User: The target is a cytoplasmic protein from Streptomyces, possibly just one domain of it, and the binder is a nanobody.

Target sequence: MAATGLADVKVGDPLVLVTGNRFRGDEPVTVSRIGTKYLYVTLHGHERRERFDRKTGVEEGNVGIRARLMTQPQYDEMKQRESLFMELLAAGINVKHEVRPEVTTDQLRALLAVIKPAA

Starting nanobody: QVQLQESGGGLEQPGGSLRLSCATSGVTGRITAMGWYRQAPGKQRELVATFLDNGIGVYADFVEGRFTISRDNAKNTVYLQMNGLRPEDTAVYYCHAPIPIPGTPGFRLYWGQGTQVTVSS

The two are predicted to dock like this:
Amino acid sequence: MAATGLADVKVGDPLVLVTGNRFRGDEPVTVSRIGTKYLYVTLHGHERRERFDRKTGVEEGNVGIRARLMTQPQYDEMKQRESLFMELLAAGINVKHEVRPEVTTDQLRALLAVIKPAA
Amino acid sequence: QVQLQESGGGLEQPGGSLRLSCATSGVTGRITAMGWYRQAPGKQRELVATFLDNGIGVYADFVEGRFTISRDNAKNTVYLQMNGLRPEDTAVYYCHAPIPIPGTPGFRLYWGQGTQVTVSS
Repeated sequence: MAATGLADVKVGDPLVLVTGNRFRGDEPVTVSRIGTKYLYVTLHGHERRERFDRKTGVEEGNVGIRARLMTQPQYDEMKQRESLFMELLAAGINVKHEVRPEVTTDQLRALLAVIKPAA
Repeated sequence: QVQLQESGGGLEQPGGSLRLSCATSGVTGRITAMGWYRQAPGKQRELVATFLDNGIGVYADFVEGRFTISRDNAKNTVYLQMNGLRPEDTAVYYCHAPIPIPGTPGFRLYWGQGTQVTVSS
């Protein structure tokens, strides 16, 4: 049973580790320990040393590209948003990168509706 | 019934300015996006600018910097401030809004009747 957001996860729940590394894929992981501030996960049968913020899922650290834990619904939405941006770009609508975090998925669908026939 | 009404078009000199307005009526609820397309004679309709309901403007590359889209939240009216006008900006400018179809994930697209902008030297 997959949780909708990180607040609802329990030990044993599946999550997705999004690494940010284009040469490694994103990886399925399992919640192994839940602390007050941090989550820990098992990858390939072994609990990782890395700690992830309990609320945001972002790997603790202050340098480089930081990995992030997501629930499956969060991951699916991220992938949907990537697809929507690509469709918009292919249609000549370039949503600039710096504003993308502030554009909701519903707003992206509304933008795309201009270029797709109504059903 | 949803209606979009454009105004503010006209004749201008190169380098001049115009402000287009688009008012909506007949909409219940929040309009996620409203904006402007244009169509010049013999050309396909193209996006000019769209204002999202959280205040973000999305612009076609060819008009960013010269045109500014804004919204009067109290009146459901969207404006396009057009500065630095050029002859190639000559077109019919259409207001548009995709409105959610109740009970479906789809949108019905509404367009105004258009307002002519002519820029001639």

Where is the site?

Reply: It covers helices and loops near the target's C-terminus, roughly Leu88 to Pro117. Numbering runs sequentially along each chain, without an antibody scheme. Nothing here has been made or measured, so all structures and binding effects are predictions.

User: Binder Thr50 touches target Leu111, and binder Leu52 touches target Val103, Gln107 and Leu111. How does a candidate with Thr50→Asn and Leu52→Ile compare with the start?

Reply: Its predicted affinity falls short, so the start remains the current lead. No reliable pose emerges. A polar amide may suit target Leu111 poorly, though either change could be responsible.

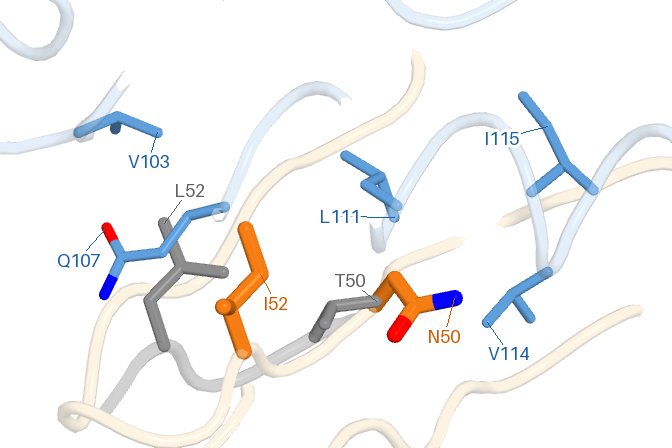
Binder Thr50→Asn and Leu52→Ile near target Val103, Gln107 and Leu111, with old side chains gray, new ones orange and target residues blue. Each close-up shows one of several predicted models, with close polar atoms joined by dashes; the description keeps to bonds found in a majority of the models.

User: Binder Thr32 rests against target Gln107 and Ala110, and binder Phe107 against target Arg109, Ala110 and Ala113. Would Thr32→Trp with Phe107→Tyr give a better binder?

Reply: No, a worse one is predicted, with uncertain placement. Tryptophan may be too bulky against the helix.

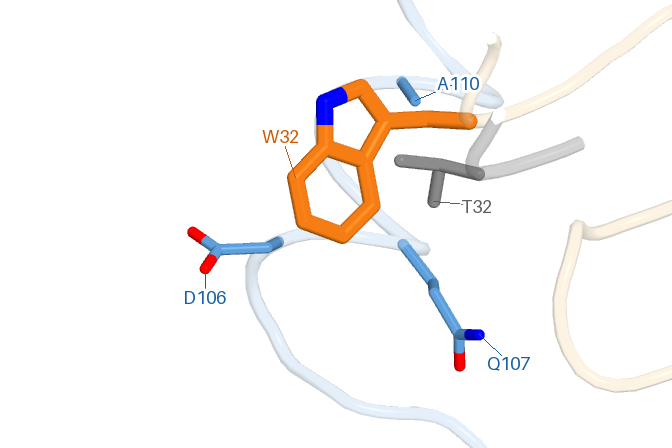
Binder Thr32→Trp with target Asp106, Gln107 and Ala110.

User: Binder Gly57 has no lasting contact, and binder Leu109 grazes target Val114. Describe binding with Gly57→Ala and Leu109→Met.

Reply: It is predicted to be weaker. Without a dependable pose, the contacts cannot explain why.

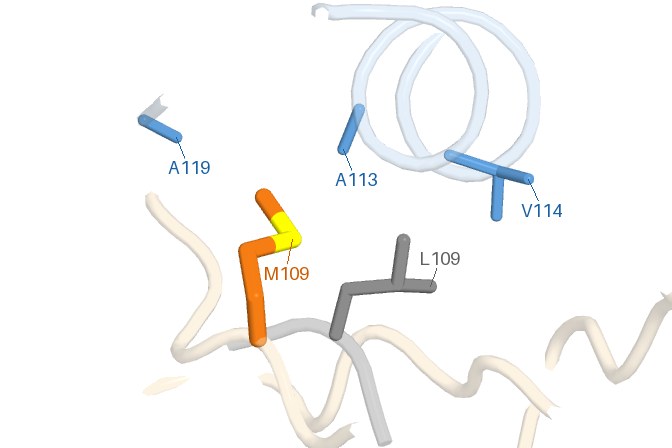
Binder Leu109→Met with target Ala113, Val114 and Ala119.

User: Binder Tyr59 also lacks a steady contact. Would Tyr59→Met, with Leu109→Val beside target Val114, leave binding unaffected?

Reply: No, predicted binding rises, and this becomes the current lead. Binder Val109 sits against target Ala113 and Val114, binder Met59 brushes target Gly92, Ile93 and Asn94, and binder Leu47 reaches target Ile115. Compact valine may fit the helix better, but the changes' contributions cannot be separated.

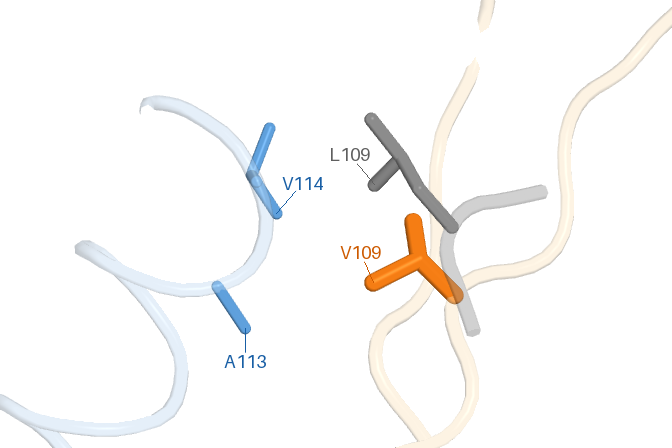
Binder Leu109→Val with target Ala113 and Val114.

User: Binder Leu52 contacts target Val103, Gln107 and Leu111, binder Asp53 hydrogen-bonds to that glutamine, and binder Phe107 meets target Arg109 and Ala110. Are Leu52→Arg, Asp53→Thr and Phe107→Tyr likely to reinforce the interaction?

Reply: No, they are predicted to undermine it severely, leaving no credible pose. Arginine plausibly puts a charge into a largely nonpolar patch.

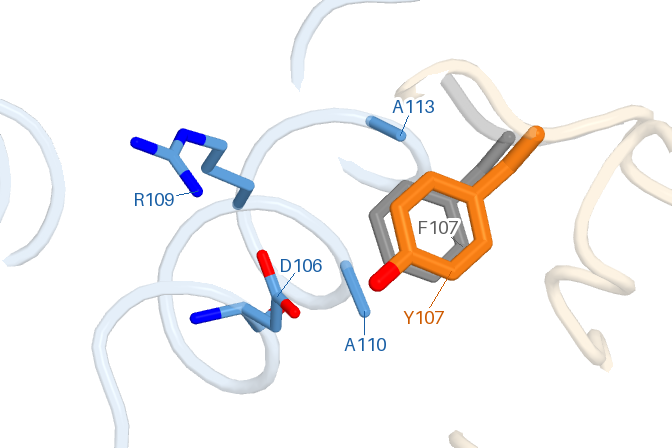
Binder Phe107→Tyr, overlaid on the earlier design's pose, with target Asp106, Arg109, Ala110 and Ala113.

User: How do Thr50→Met, Met59→Glu and Phe107→Asn compare with the current lead? The old residues touch target Leu111, the Gly92 loop, and Arg109 and Ala110, respectively.

Reply: Predicted affinity falls short, and the pose is unresolved. Losing the aromatic ring could cost packing, though the other changes may matter too.

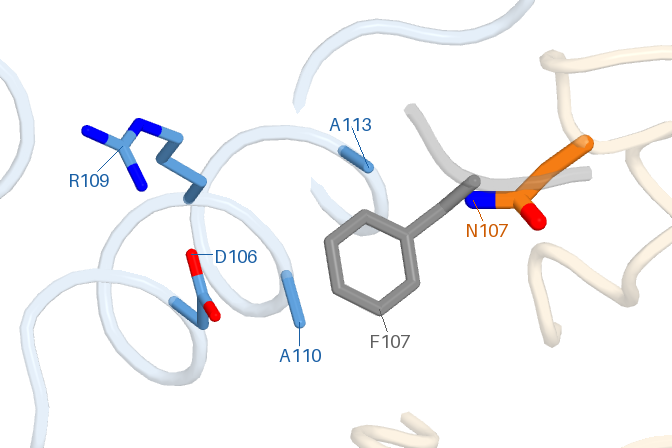
Binder Phe107→Asn with target Asp106, Arg109, Ala110 and Ala113.

User: Binder Thr32 still meets target Gln107 and Ala110, while binder Pro105 skims target Arg109. Would Thr32→Asn with Pro105→Asp be an improvement?

Reply: No, the prediction is a worse binder with no settled pose. Aspartate might pair with arginine in principle, but losing proline may loosen the binder's CDR3 loop.

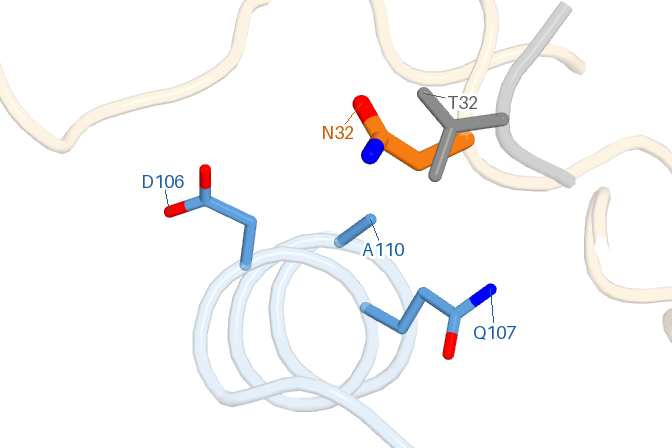
Binder Thr32→Asn with target Asp106, Gln107 and Ala110.

User: Describe binding when Thr32→Ser, at that same spot, joins Pro98→Arg. The proline lies against target Ala110 and Val114.

Reply: Modelled binding is much weaker, with no trustworthy placement. Serine gives up a methyl group and arginine brings charge to a nonpolar face, so both could hurt.

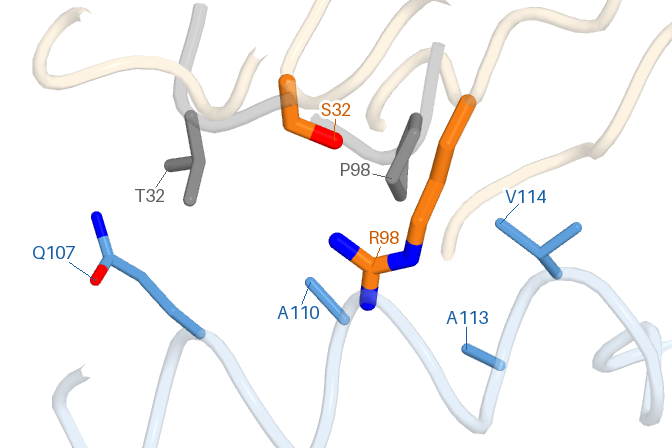
Binder Thr32→Ser and Pro98→Arg with target Gln107, Ala110, Ala113 and Val114.

User: Binder Thr50 and Val58 both touch target Leu111. Would Thr50→Leu and Val58→Leu leave binding as it is?

Reply: No, it is expected to rise, making this the current lead. Binder Leu50 contacts target Ile93, Leu111, Val114 and Ile115, while binder Leu58 reaches target Ile93 and Val95. The pair probably fills the hydrophobic surface between loop and helix better, although binder Asn54 loses its hydrogen bond to target Gln107.

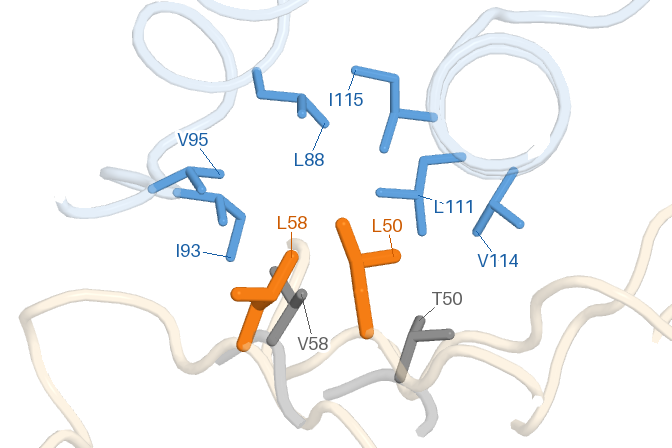
Binder Thr50→Leu and Val58→Leu with target Leu88, Ile93, Val95, Leu111, Val114 and Ile115.

User: Binder Asn54 hydrogen-bonds to the backbone of target Glu102, and binder Pro98 now touches target Ala113 and Val114. Would Asn54→Tyr and Pro98→Met reinforce the interaction?

Reply: No, they are predicted to undermine it badly, and the pose is uncertain. Tyrosine may be too long to reproduce asparagine's backbone bond.

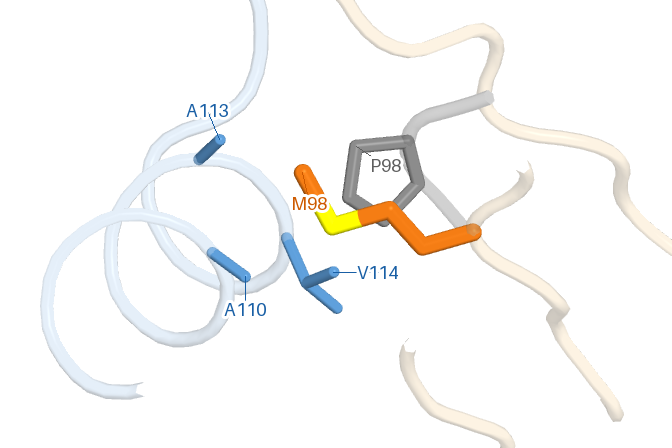
Binder Pro98→Met with target Ala110, Ala113 and Val114.

User: How does a candidate with Thr32→Ile, Met34→Ser and Pro98→Ile compare? The threonine meets target Gln107 and Ala110, the methionine grazes target Val114, and the proline touches target Ala113 and Val114.

Reply: It outperforms the current lead in predicted affinity and replaces it. Binder Ile32 adds target Asp106 to its contacts, binder Ile98 covers target Ala110, Leu111 and Val114, and binder Ser34 makes no lasting contact. Binder Asn54 regains its bond to target Gln107. The branched, nonpolar isoleucines plausibly suit this helix face, though no change is isolated.

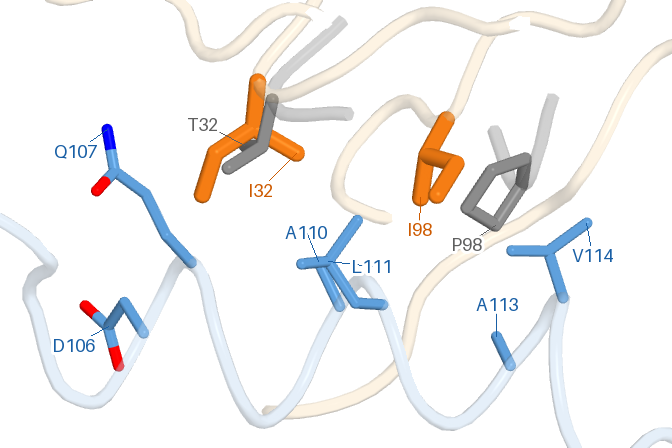
Binder Thr32→Ile and Pro98→Ile with target Asp106, Gln107, Ala110, Leu111, Ala113 and Val114.

User: Binder Asp53 and Asn54 hydrogen-bond to target Gln107, and the asparagine also to target Glu102's backbone. Would Asp53→Ser with Asn54→Leu give a better binder?

Reply: No, a far worse one is predicted. The serine keeps its bond, but the leucine only brushes target Glu102 and Gln107. Its side chain cannot hydrogen-bond, which probably explains much of the loss.

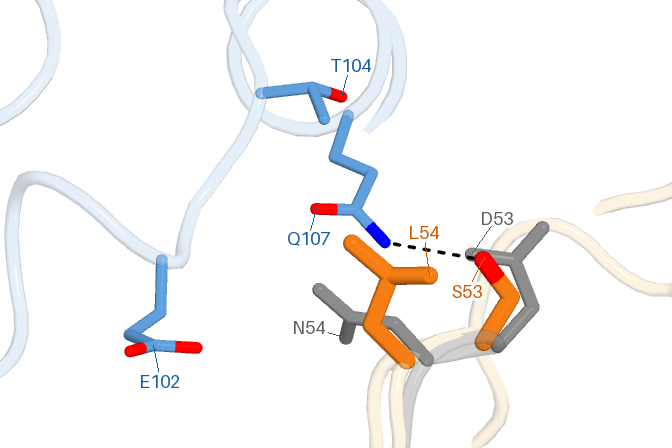
Binder Asp53→Ser and Asn54→Leu with target Glu102, Thr104 and Gln107.

User: Describe binding with Leu50→Arg and Asp53→Gln, replacing residues that pack against target Leu111 and bond to target Gln107, respectively.

Reply: It is predicted to be far weaker, with no convincing pose. Burying arginine among hydrophobic side chains is a likely cost.

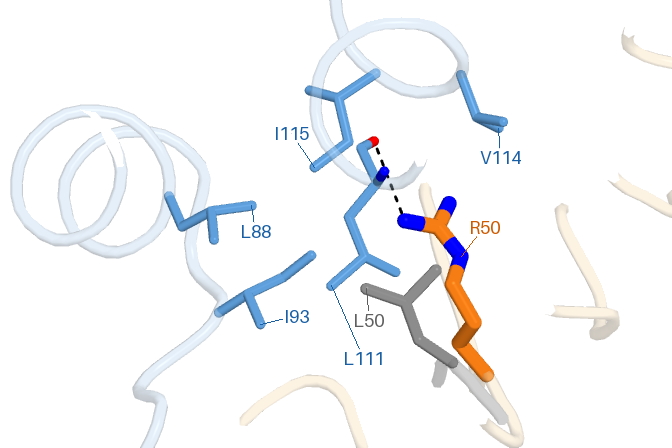
Binder Leu50→Arg with target Leu88, Ile93, Leu111, Val114 and Ile115.

User: Binder Asn54 bonds to target Glu102 and Gln107, while binder Met59 skims target Gly92 and Ile93. Would Asn54→Met and Met59→Leu leave binding unaffected?

Reply: No, computed binding drops sharply. Binder Leu59 skims the same residues, but binder Met54 merely grazes target Gln107, and binder Ile32 and Phe107 lose some packing. The missing hydrogen bonds again look responsible.

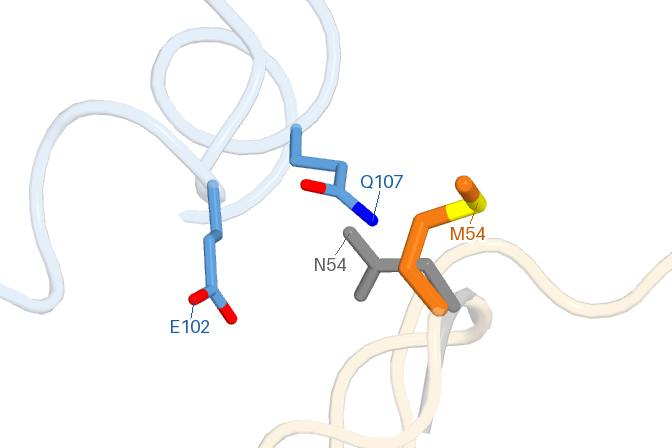
Binder Asn54→Met with target Glu102 and Gln107.

User: Would Ile32→Val, Leu50→Thr and Met59→Tyr reinforce the interaction? The old residues touch, in order, target Asp106, Gln107 and Ala110; Leu111; and, lightly, Gly92 and Ile93.

Reply: No, the prediction leaves it about as is, and the current lead stays. Binder Val32 lets go of target Asp106, which forms a salt bridge with binder Arg30. Binder Thr50 and Tyr59 keep their predecessors' contacts, suggesting some latitude at these positions.

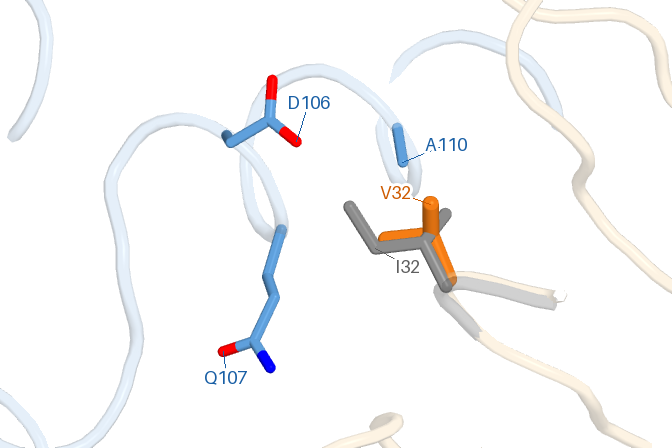
Binder Ile32→Val with target Asp106, Gln107 and Ala110.

User: How do Leu50→Thr, Gly57→Ala and Phe107→Tyr compare? The leucine meets target Leu111, the glycine nothing steadily, and the phenylalanine target Arg109 and Ala110.

Reply: Predicted affinity closely matches the current lead, which is kept. Binder Thr50 still touches target Leu111, and binder Ala57 makes no steady contact. Binder Tyr107 retains the ring's packing and hydrogen-bonds to target Asp106, perhaps gaining little because water competes. This suggests its partner changes caused the earlier losses, although the background differs.

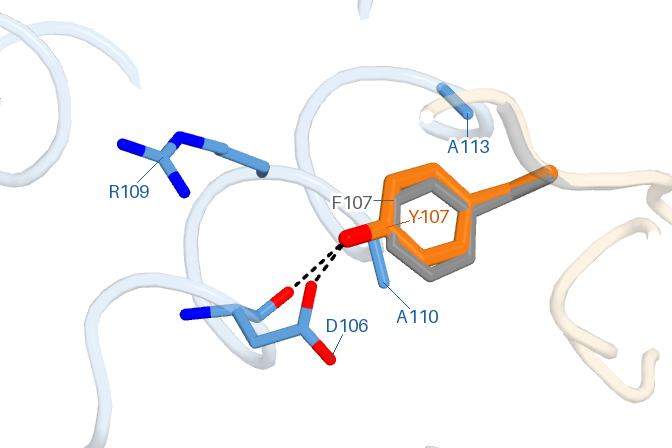
Binder Phe107→Tyr with target Asp106, Arg109, Ala110 and Ala113.

User: Would Leu52→Val with Phe107→Ile be better? The leucine spans target Val103, Gln107 and Leu111, and the ring lies against target Arg109 and Ala110.

Reply: No, it is predicted to be worse. Binder Val52 reaches only target Gln107, and binder Ile107 only target Ala110. Both seem too small to cover the original surface.

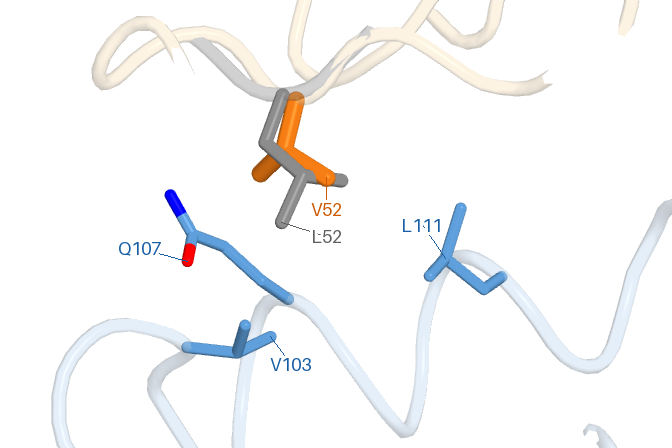
Binder Leu52→Val with target Val103, Gln107 and Leu111.

User: Describe binding with Asp53→His and Asn54→His, replacing the residues that bond to target Gln107 and Glu102.

Reply: It is expected to be much weaker. Both histidines only brush target Gln107. Adjacent rings may struggle to adopt the geometry needed for hydrogen bonding.

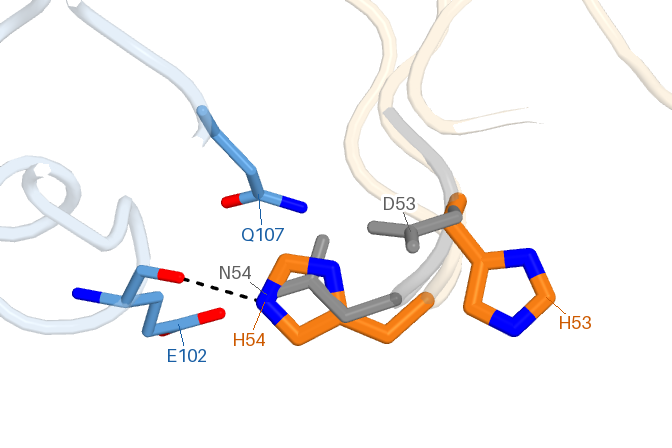
Binder Asp53→His and Asn54→His with target Glu102 and Gln107.

User: Would Asn54→His, Met59→Tyr and His96→Tyr leave binding unaffected? The asparagine bonds to target Glu102 and Gln107, the methionine skims target Gly92 and Ile93, and the histidine touches target Val114.

Reply: No, predicted binding drops. All three new residues preserve those contacts, including the hydrogen bonds, but binder Leu58 loses target Ile93 and Val95. That may contribute, though the contacts do not reveal which change causes it.

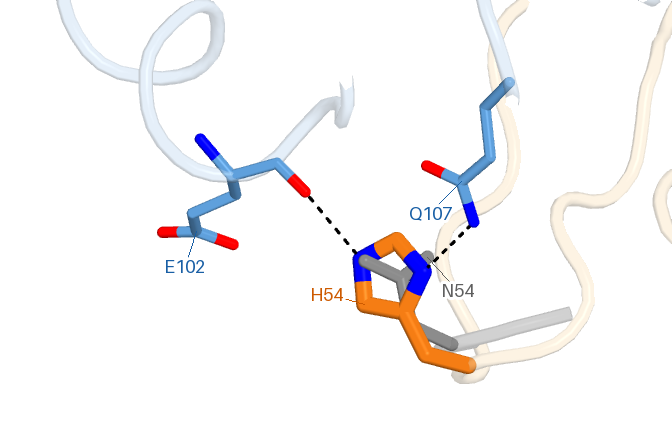
Binder Asn54→His with target Glu102 and Gln107.

User: Which design is best overall?

Reply: The one carrying Thr32→Ile, Met34→Ser, Thr50→Leu, Val58→Leu, Tyr59→Met, Pro98→Ile and Leu109→Val. It is predicted to bind far better than the start, with moderate confidence in the interface.

Final nanobody: QVQLQESGGGLEQPGGSLRLSCATSGVTGRIIASGWYRQAPGKQRELVALFLDNGIGLMADFVEGRFTISRDNAKNTVYLQMNGLRPEDTAVYYCHAIIPIPGTPGFRVYWGQGTQVTVSS

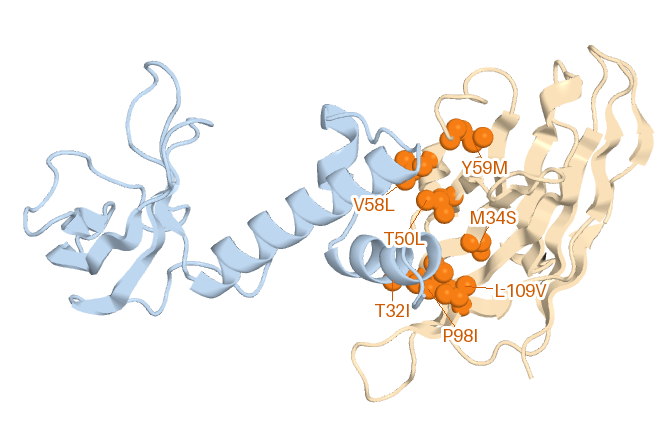
The final complex, with the target pale blue, the binder pale orange and side chains that differ from the start as orange spheres.

User: What does this target want from a binder?

Reply: The predictions favor nonpolar coverage of target Ala110, Leu111, Ala113 and Val114, with hydrogen bonds alongside. On the binder, that means isoleucine or valine at 32, isoleucine at 98, valine at 109, and leucine or threonine at 50. Binder Leu52 bridges target Val103 and Leu111, binder Leu58 covers target Ile93 and Val95, and an aromatic ring at binder position 107 lies against target Arg109.

The favored polar anchors are binder Asp53 and Asn54, bonding to target Gln107 and the Glu102 backbone. The framework adds a salt bridge from binder Glu64 to target Lys96.

Because the changes come in groups, individual preferences remain inferences. Still, the predictions disfavor arginine at binder positions 50, 52 and 98, tryptophan, asparagine or serine at 32, smaller side chains at 52 and 107, and nonpolar replacements for Asn54.